A nanobody against a polyketide cyclase/dehydrase/lipid transport protein

We began with a 120-residue nanobody that sat against a helical stretch of a polyketide cyclase/dehydrase/lipid transport protein and reached its CDR3 toward the neighbouring loop and strand.

The target sequence: MTEQDFALRYDRWFLPFSVPLGLGPRRARIRLAAGALEVRMGWAFRARIPLDAIRTAAPAPGRVTGWGVHGFAGDWLVNGSARGLVRLEVDPAASARMMGIPVPLRRLRLSVTDPAAFVAAVRSVA

The starting nanobody: QVQLQESGGGLVQPGGSLRLSCAASGLTSSIYAMSWYRQAPGKERELVATTFSIGGSTQYADSVKGRFTISRDNAKNTVSLQMNSLKPEDTAVYYCNLMILRGAWLEPYWGQGTQVTVSS

Numbering runs sequentially along each chain, without an antibody scheme. All structures and binding effects here are model predictions, and none is an experimental finding.

The binder's Y32, A33, T50, F52 and M99 gathered around target F17. In CDR3, A104 and L106 made backbone hydrogen bonds to target V69 and W67, while W105 lay along the target from G66 to H70. This design was our first reference, the running best on which each step was built and against which it was judged.

We first modified the binder through A104G, L106F and E107Y, and its predicted affinity fell sharply. No reliable pose emerged, so new contacts could not be read. Two edits altered the CDR3 residues bonded to the target's backbone, but none could be blamed individually.

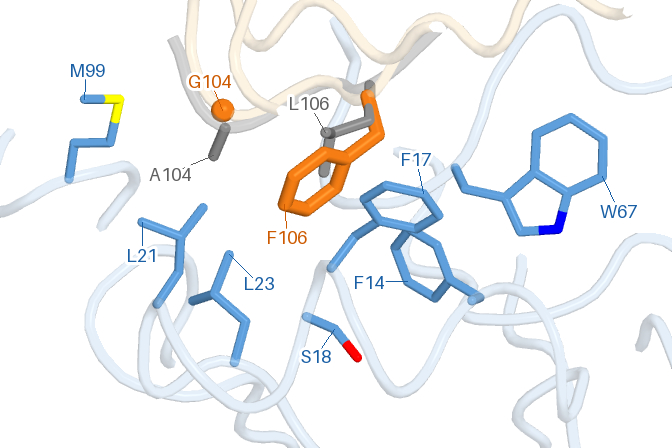
L106F and A104G near target F14, F17, L21 and W67, with old side chains gray, new ones orange and target residues blue. Here and below, any dashes link polar atoms that lie close in one sampled model; a bond that most other predictions lack is treated as absent in the text.

Following Y32F, the modelled complex was about equally stable, and the reference stayed. Without its hydroxyl, this CDR1 residue lost the hydrogen bond to the backbone of target F17 but still packed against F17 and L21. The ring seemed to matter more than the bond.

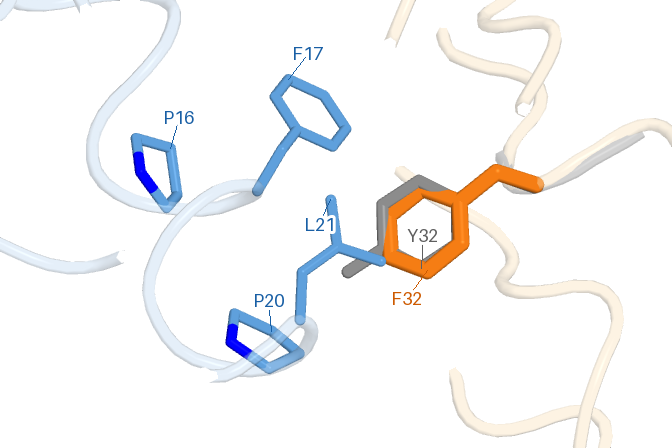
Y32F beside target P16, F17, P20 and L21.

According to the prediction, Q59N made the binder no better or worse at holding the target, and it was not kept. This CDR2 glutamine had only grazed target P16, so the shorter asparagine gave up little by falling out of reach.

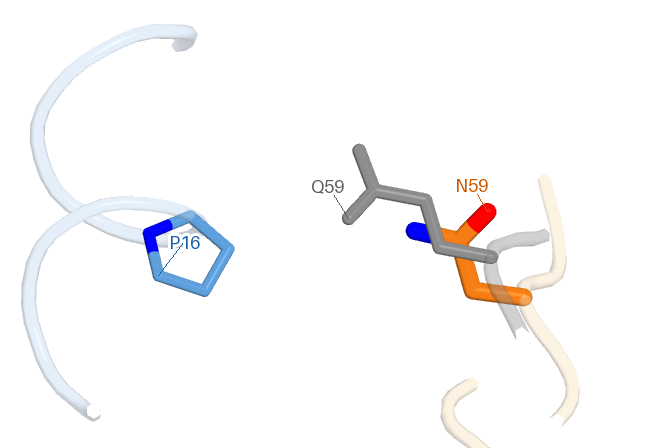
Q59N near target P16.

F52V, A104E and E107S together were expected to weaken binding greatly. The binder's F52 had rested on target F17, and its A104 on target W43, but the variant could not be placed with confidence. Losing a ring or putting a charge beside tryptophan might each have been costly.

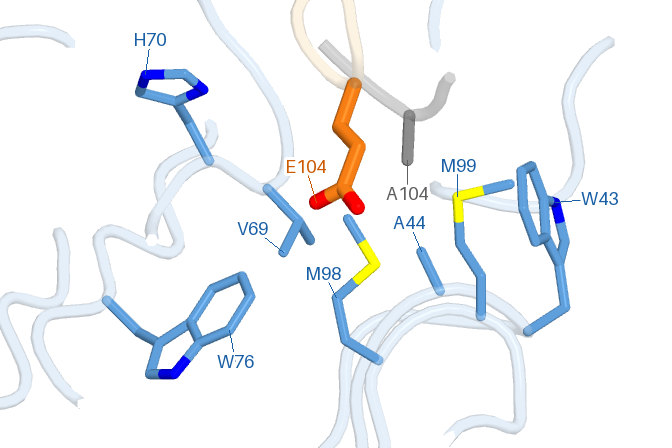
A104E, laid onto the earlier design's pose, near target W43, V69 and H70.

Next the binder received L106F alone, and its predicted affinity rose. Leucine had touched target F14 and L21; phenylalanine also reached F17, L23 and W67 while keeping the backbone bond. The larger ring probably filled this hydrophobic hollow better.

Framework Y37 gained packing on target W13 and F17 and a hydrogen bond to the W13 backbone. The binder's Y32 lost its hydrogen bond, and its F52 and L101 lost their packing. This became the reference, and it suggested that the trouble in step one involved the accompanying edits.

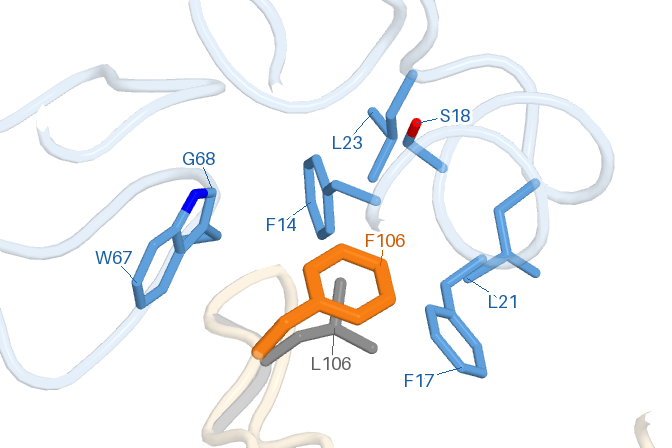
L106F among target F14, F17, L21, L23 and W67.

With T28I, the computed complex was more stable, and the edit was carried forward. Neither side chain at this CDR1 position made lasting contact with the target. Nearby, the binder's Y32 regained its bond to the backbone of target F17, so the effect may have been indirect, through the shape of the loop.

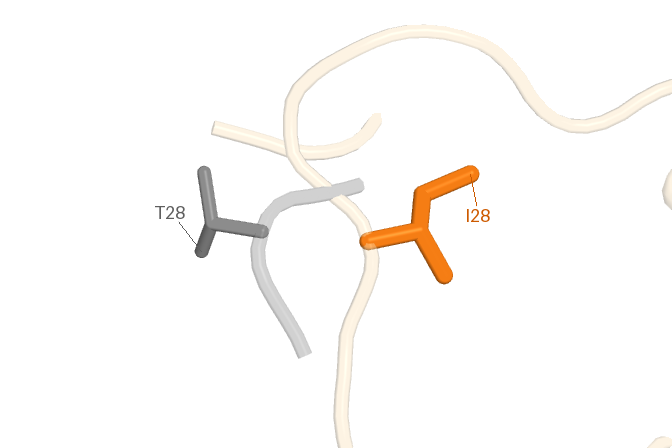
T28I, with the old binder laid onto the new pose and no target residue close enough to draw.

The prediction was that F106T made the binder far worse at holding the target. Threonine kept the backbone bond to target W67 and even added another hydrogen bond there, but it packed only against F14. An extra polar contact apparently could not make up for a largely emptied hydrophobic hollow. Phenylalanine stayed.

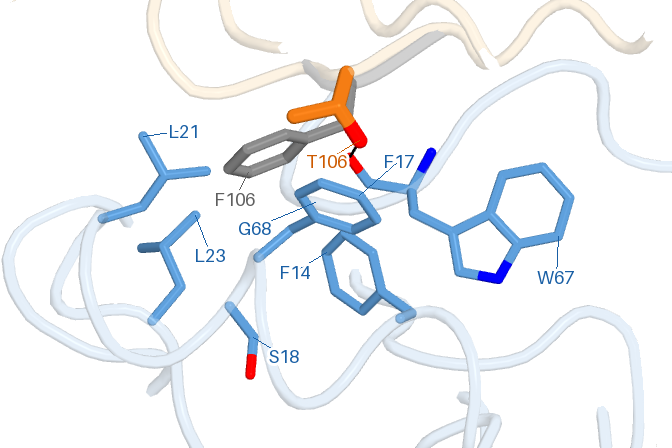
F106T facing target F14, F17, L21, L23 and W67.

S35Y, F52T and M99L were expected to weaken binding, and were set aside. The new tyrosine packed against target F17, the leucine kept methionine's contacts with W13 and F17, and the threonine lost a light touch on P16 and P20. However, binder Y37 lost its hydrogen bond and its F17 packing, and binder E44 lost a salt bridge to target R12. The tyrosine may have crowded the framework, though it was never tried alone.

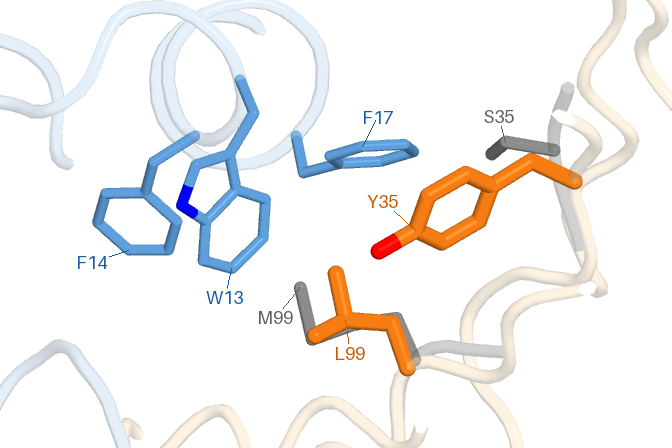
M99L and S35Y beside target W13, F14 and F17.

When the binder was modified through I100L, its predicted affinity held roughly steady, and the reference stood. Neither isomer at this CDR3 position engaged the target. Binder W105 slipped off target G68 and V69 at no evident cost.

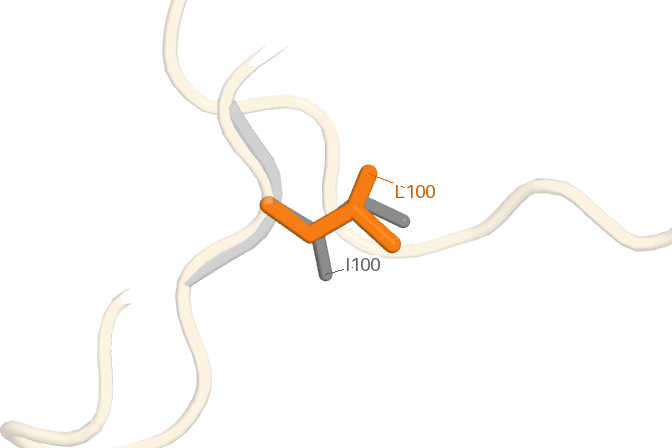
I100L, with no target residue close enough to draw.

Following S30N, I100L and E107S, the modelled complex was more stable, and all three entered the reference. Binder positions 30 and 100 remained out of contact, serine 107 brushed target T65 as glutamate had, and W105 lost packing on target G66, W67 and G68. These contacts did not explain the gain. Since I100L alone had been neutral, one or both of the other edits probably contributed.

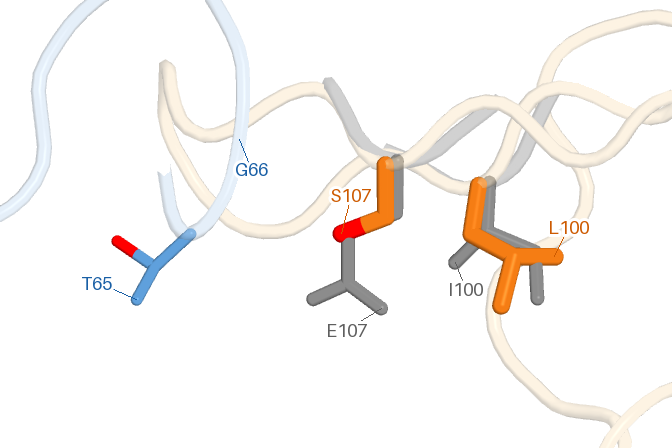
E107S and I100L, with target T65 and G66.

According to the model, I28T, G103R and A104G left the binder much worse at holding the target, and they were dropped. Glycine 104 kept the backbone bond to target V69 but lost alanine's packing on W43 and V69, while arginine 103 only skimmed the target's V69, M98 and M99. Removing the methyl group may have loosened the tip of CDR3, but the step also undid the favourable T28I, so the cause was unresolved.

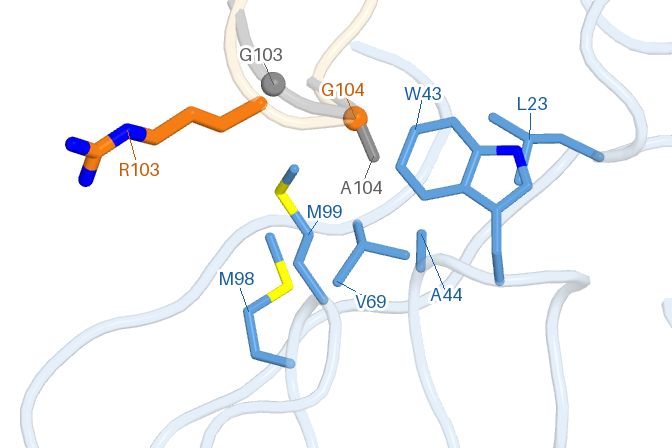
A104G and G103R near target W43, V69, M98 and M99.

T50Y, Q59N and F106T were expected to weaken binding severely, and the reference remained. Tyrosine 50 gained packing on target P16 and F17, asparagine 59 made no lasting contact, and threonine 106 again packed only on F14. The pose shifted, and the binder's Y37, M99 and W110 each lost a contact with the target's aromatic residues. F106T had been damaging alone and could plausibly account for much of this.

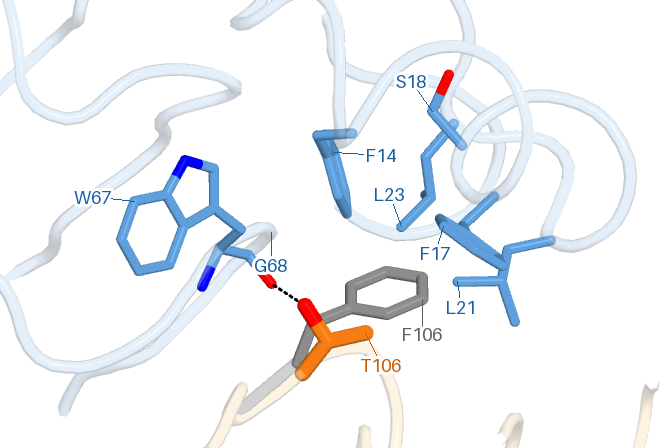
F106T near target F14, F17, L21 and W67.

We then modified the binder through A33V, and its predicted affinity dropped steeply. Valine still touched target F17, but the adjacent binder Y32 lost its hydrogen bond and its packing on F17 and L21. There seemed to be little room here, with the branched side chain pushing CDR1 away. Alanine was retained.

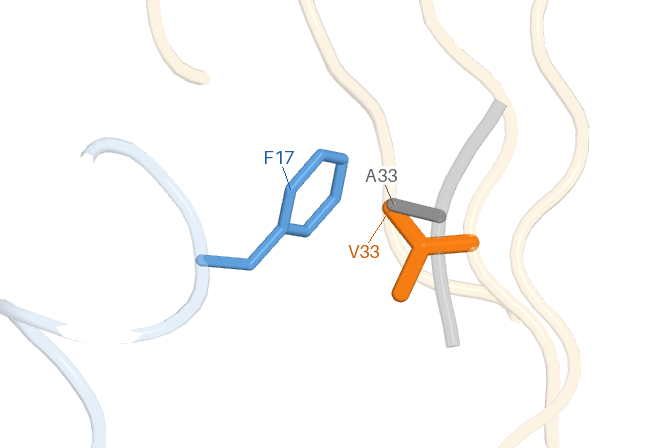
A33V against target F17.

After N97D, the computed complex was far less stable, so asparagine stayed. At the base of CDR3 it had packed against target F17, whereas aspartate made no lasting contact. Binder M99 also lost target F14, and binder W110 lost target W13. The two side chains are almost the same size, which suggested that a negative charge was poorly tolerated beside this aromatic patch.

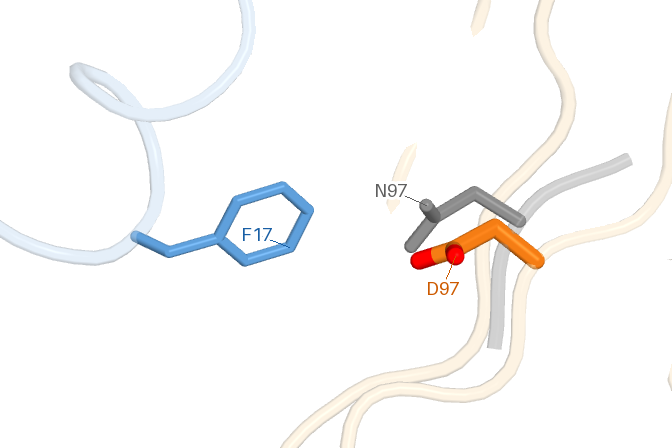
N97D beside target F17.

By the prediction, Y32W, L101S and F106V made the binder much worse at holding the target, and they were not adopted. Tryptophan 32 kept the packing on target F17 and L21 without the hydrogen bond, and serine 101 lost a faint touch on L21. Valine 106, like threonine, packed only on F14, hinting that being hydrophobic was not enough without reach, although this edit was not isolated.

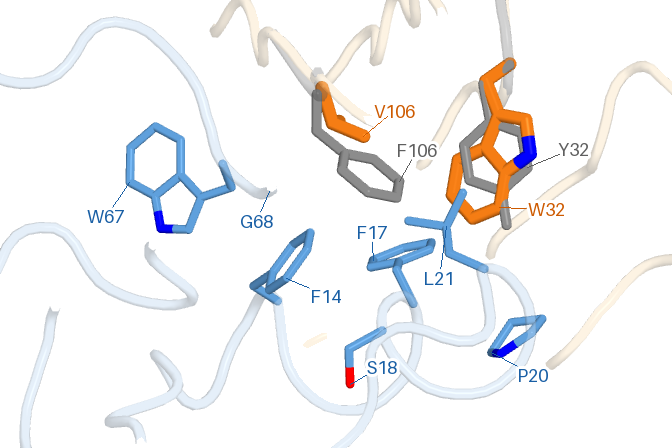
F106V and Y32W around target F14, F17, L21 and W67.

M99P, A104G and S107E were expected to weaken binding greatly, and the reference was unchanged. No dependable pose was found. The binder's M99 had spanned target W13, F14 and F17, and proline would both shorten that reach and constrain the backbone. The other edits removed the methyl group that had faced target W43 and restored an earlier glutamate, so the loss could not be assigned to one change.

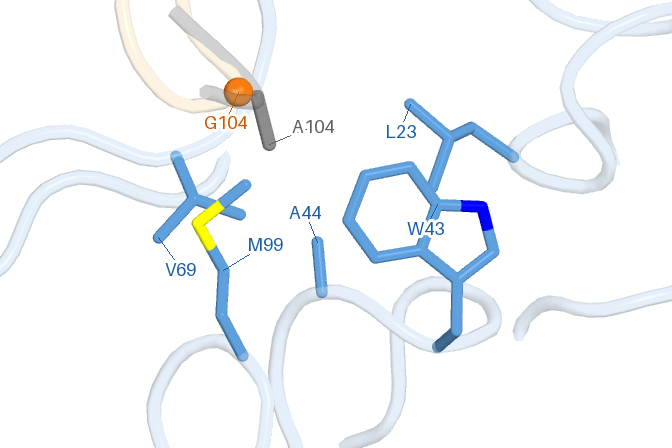
A104G near target W43, A44 and V69.

The best design overall was the reference from step ten, carrying T28I, S30N, I100L, L106F and E107S. It had a confidently modelled interface and was predicted to bind far better than the start.

Its sequence: QVQLQESGGGLVQPGGSLRLSCAASGLISNIYAMSWYRQAPGKERELVATTFSIGGSTQYADSVKGRFTISRDNAKNTVSLQMNSLKPEDTAVYYCNLMLLRGAWFSPYWGQGTQVTVSS

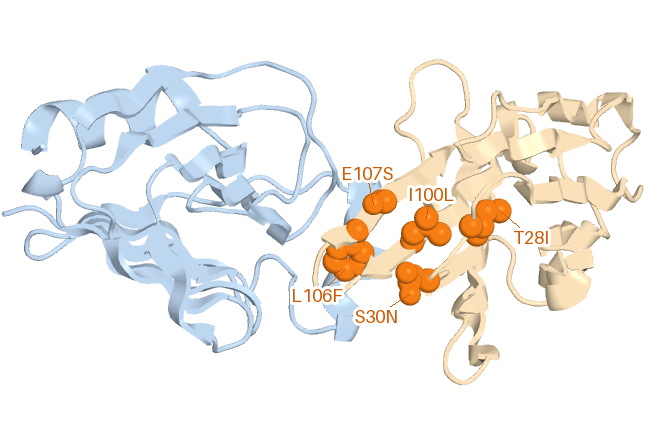
The whole final complex, with the target pale blue, the binder pale orange and side chains that differ from the start as orange spheres.

So what did this target want? Above all, the predictions favoured close packing around its W13, F14, F17 and L21. On the binder, that meant a large aromatic side chain at 106, a ring at 32, a small alanine at 33, a neutral asparagine at 97 and a long hydrophobic residue at 99. The binder's Y37, P108 and W110 covered target W13, and its E44 paired with target R12. Binder residues 104 and 106 held the backbone of target V69 and W67, and every variant that replaced alanine 104 fared badly, though always alongside other edits. Away from the core, the predictions favoured isoleucine at 28 and the combination of N30, L100 and S107, for less clear reasons. They argued against shrinking 106, enlarging 33, placing a negative charge at 97, or trading hydrophobic packing for an extra hydrogen bond.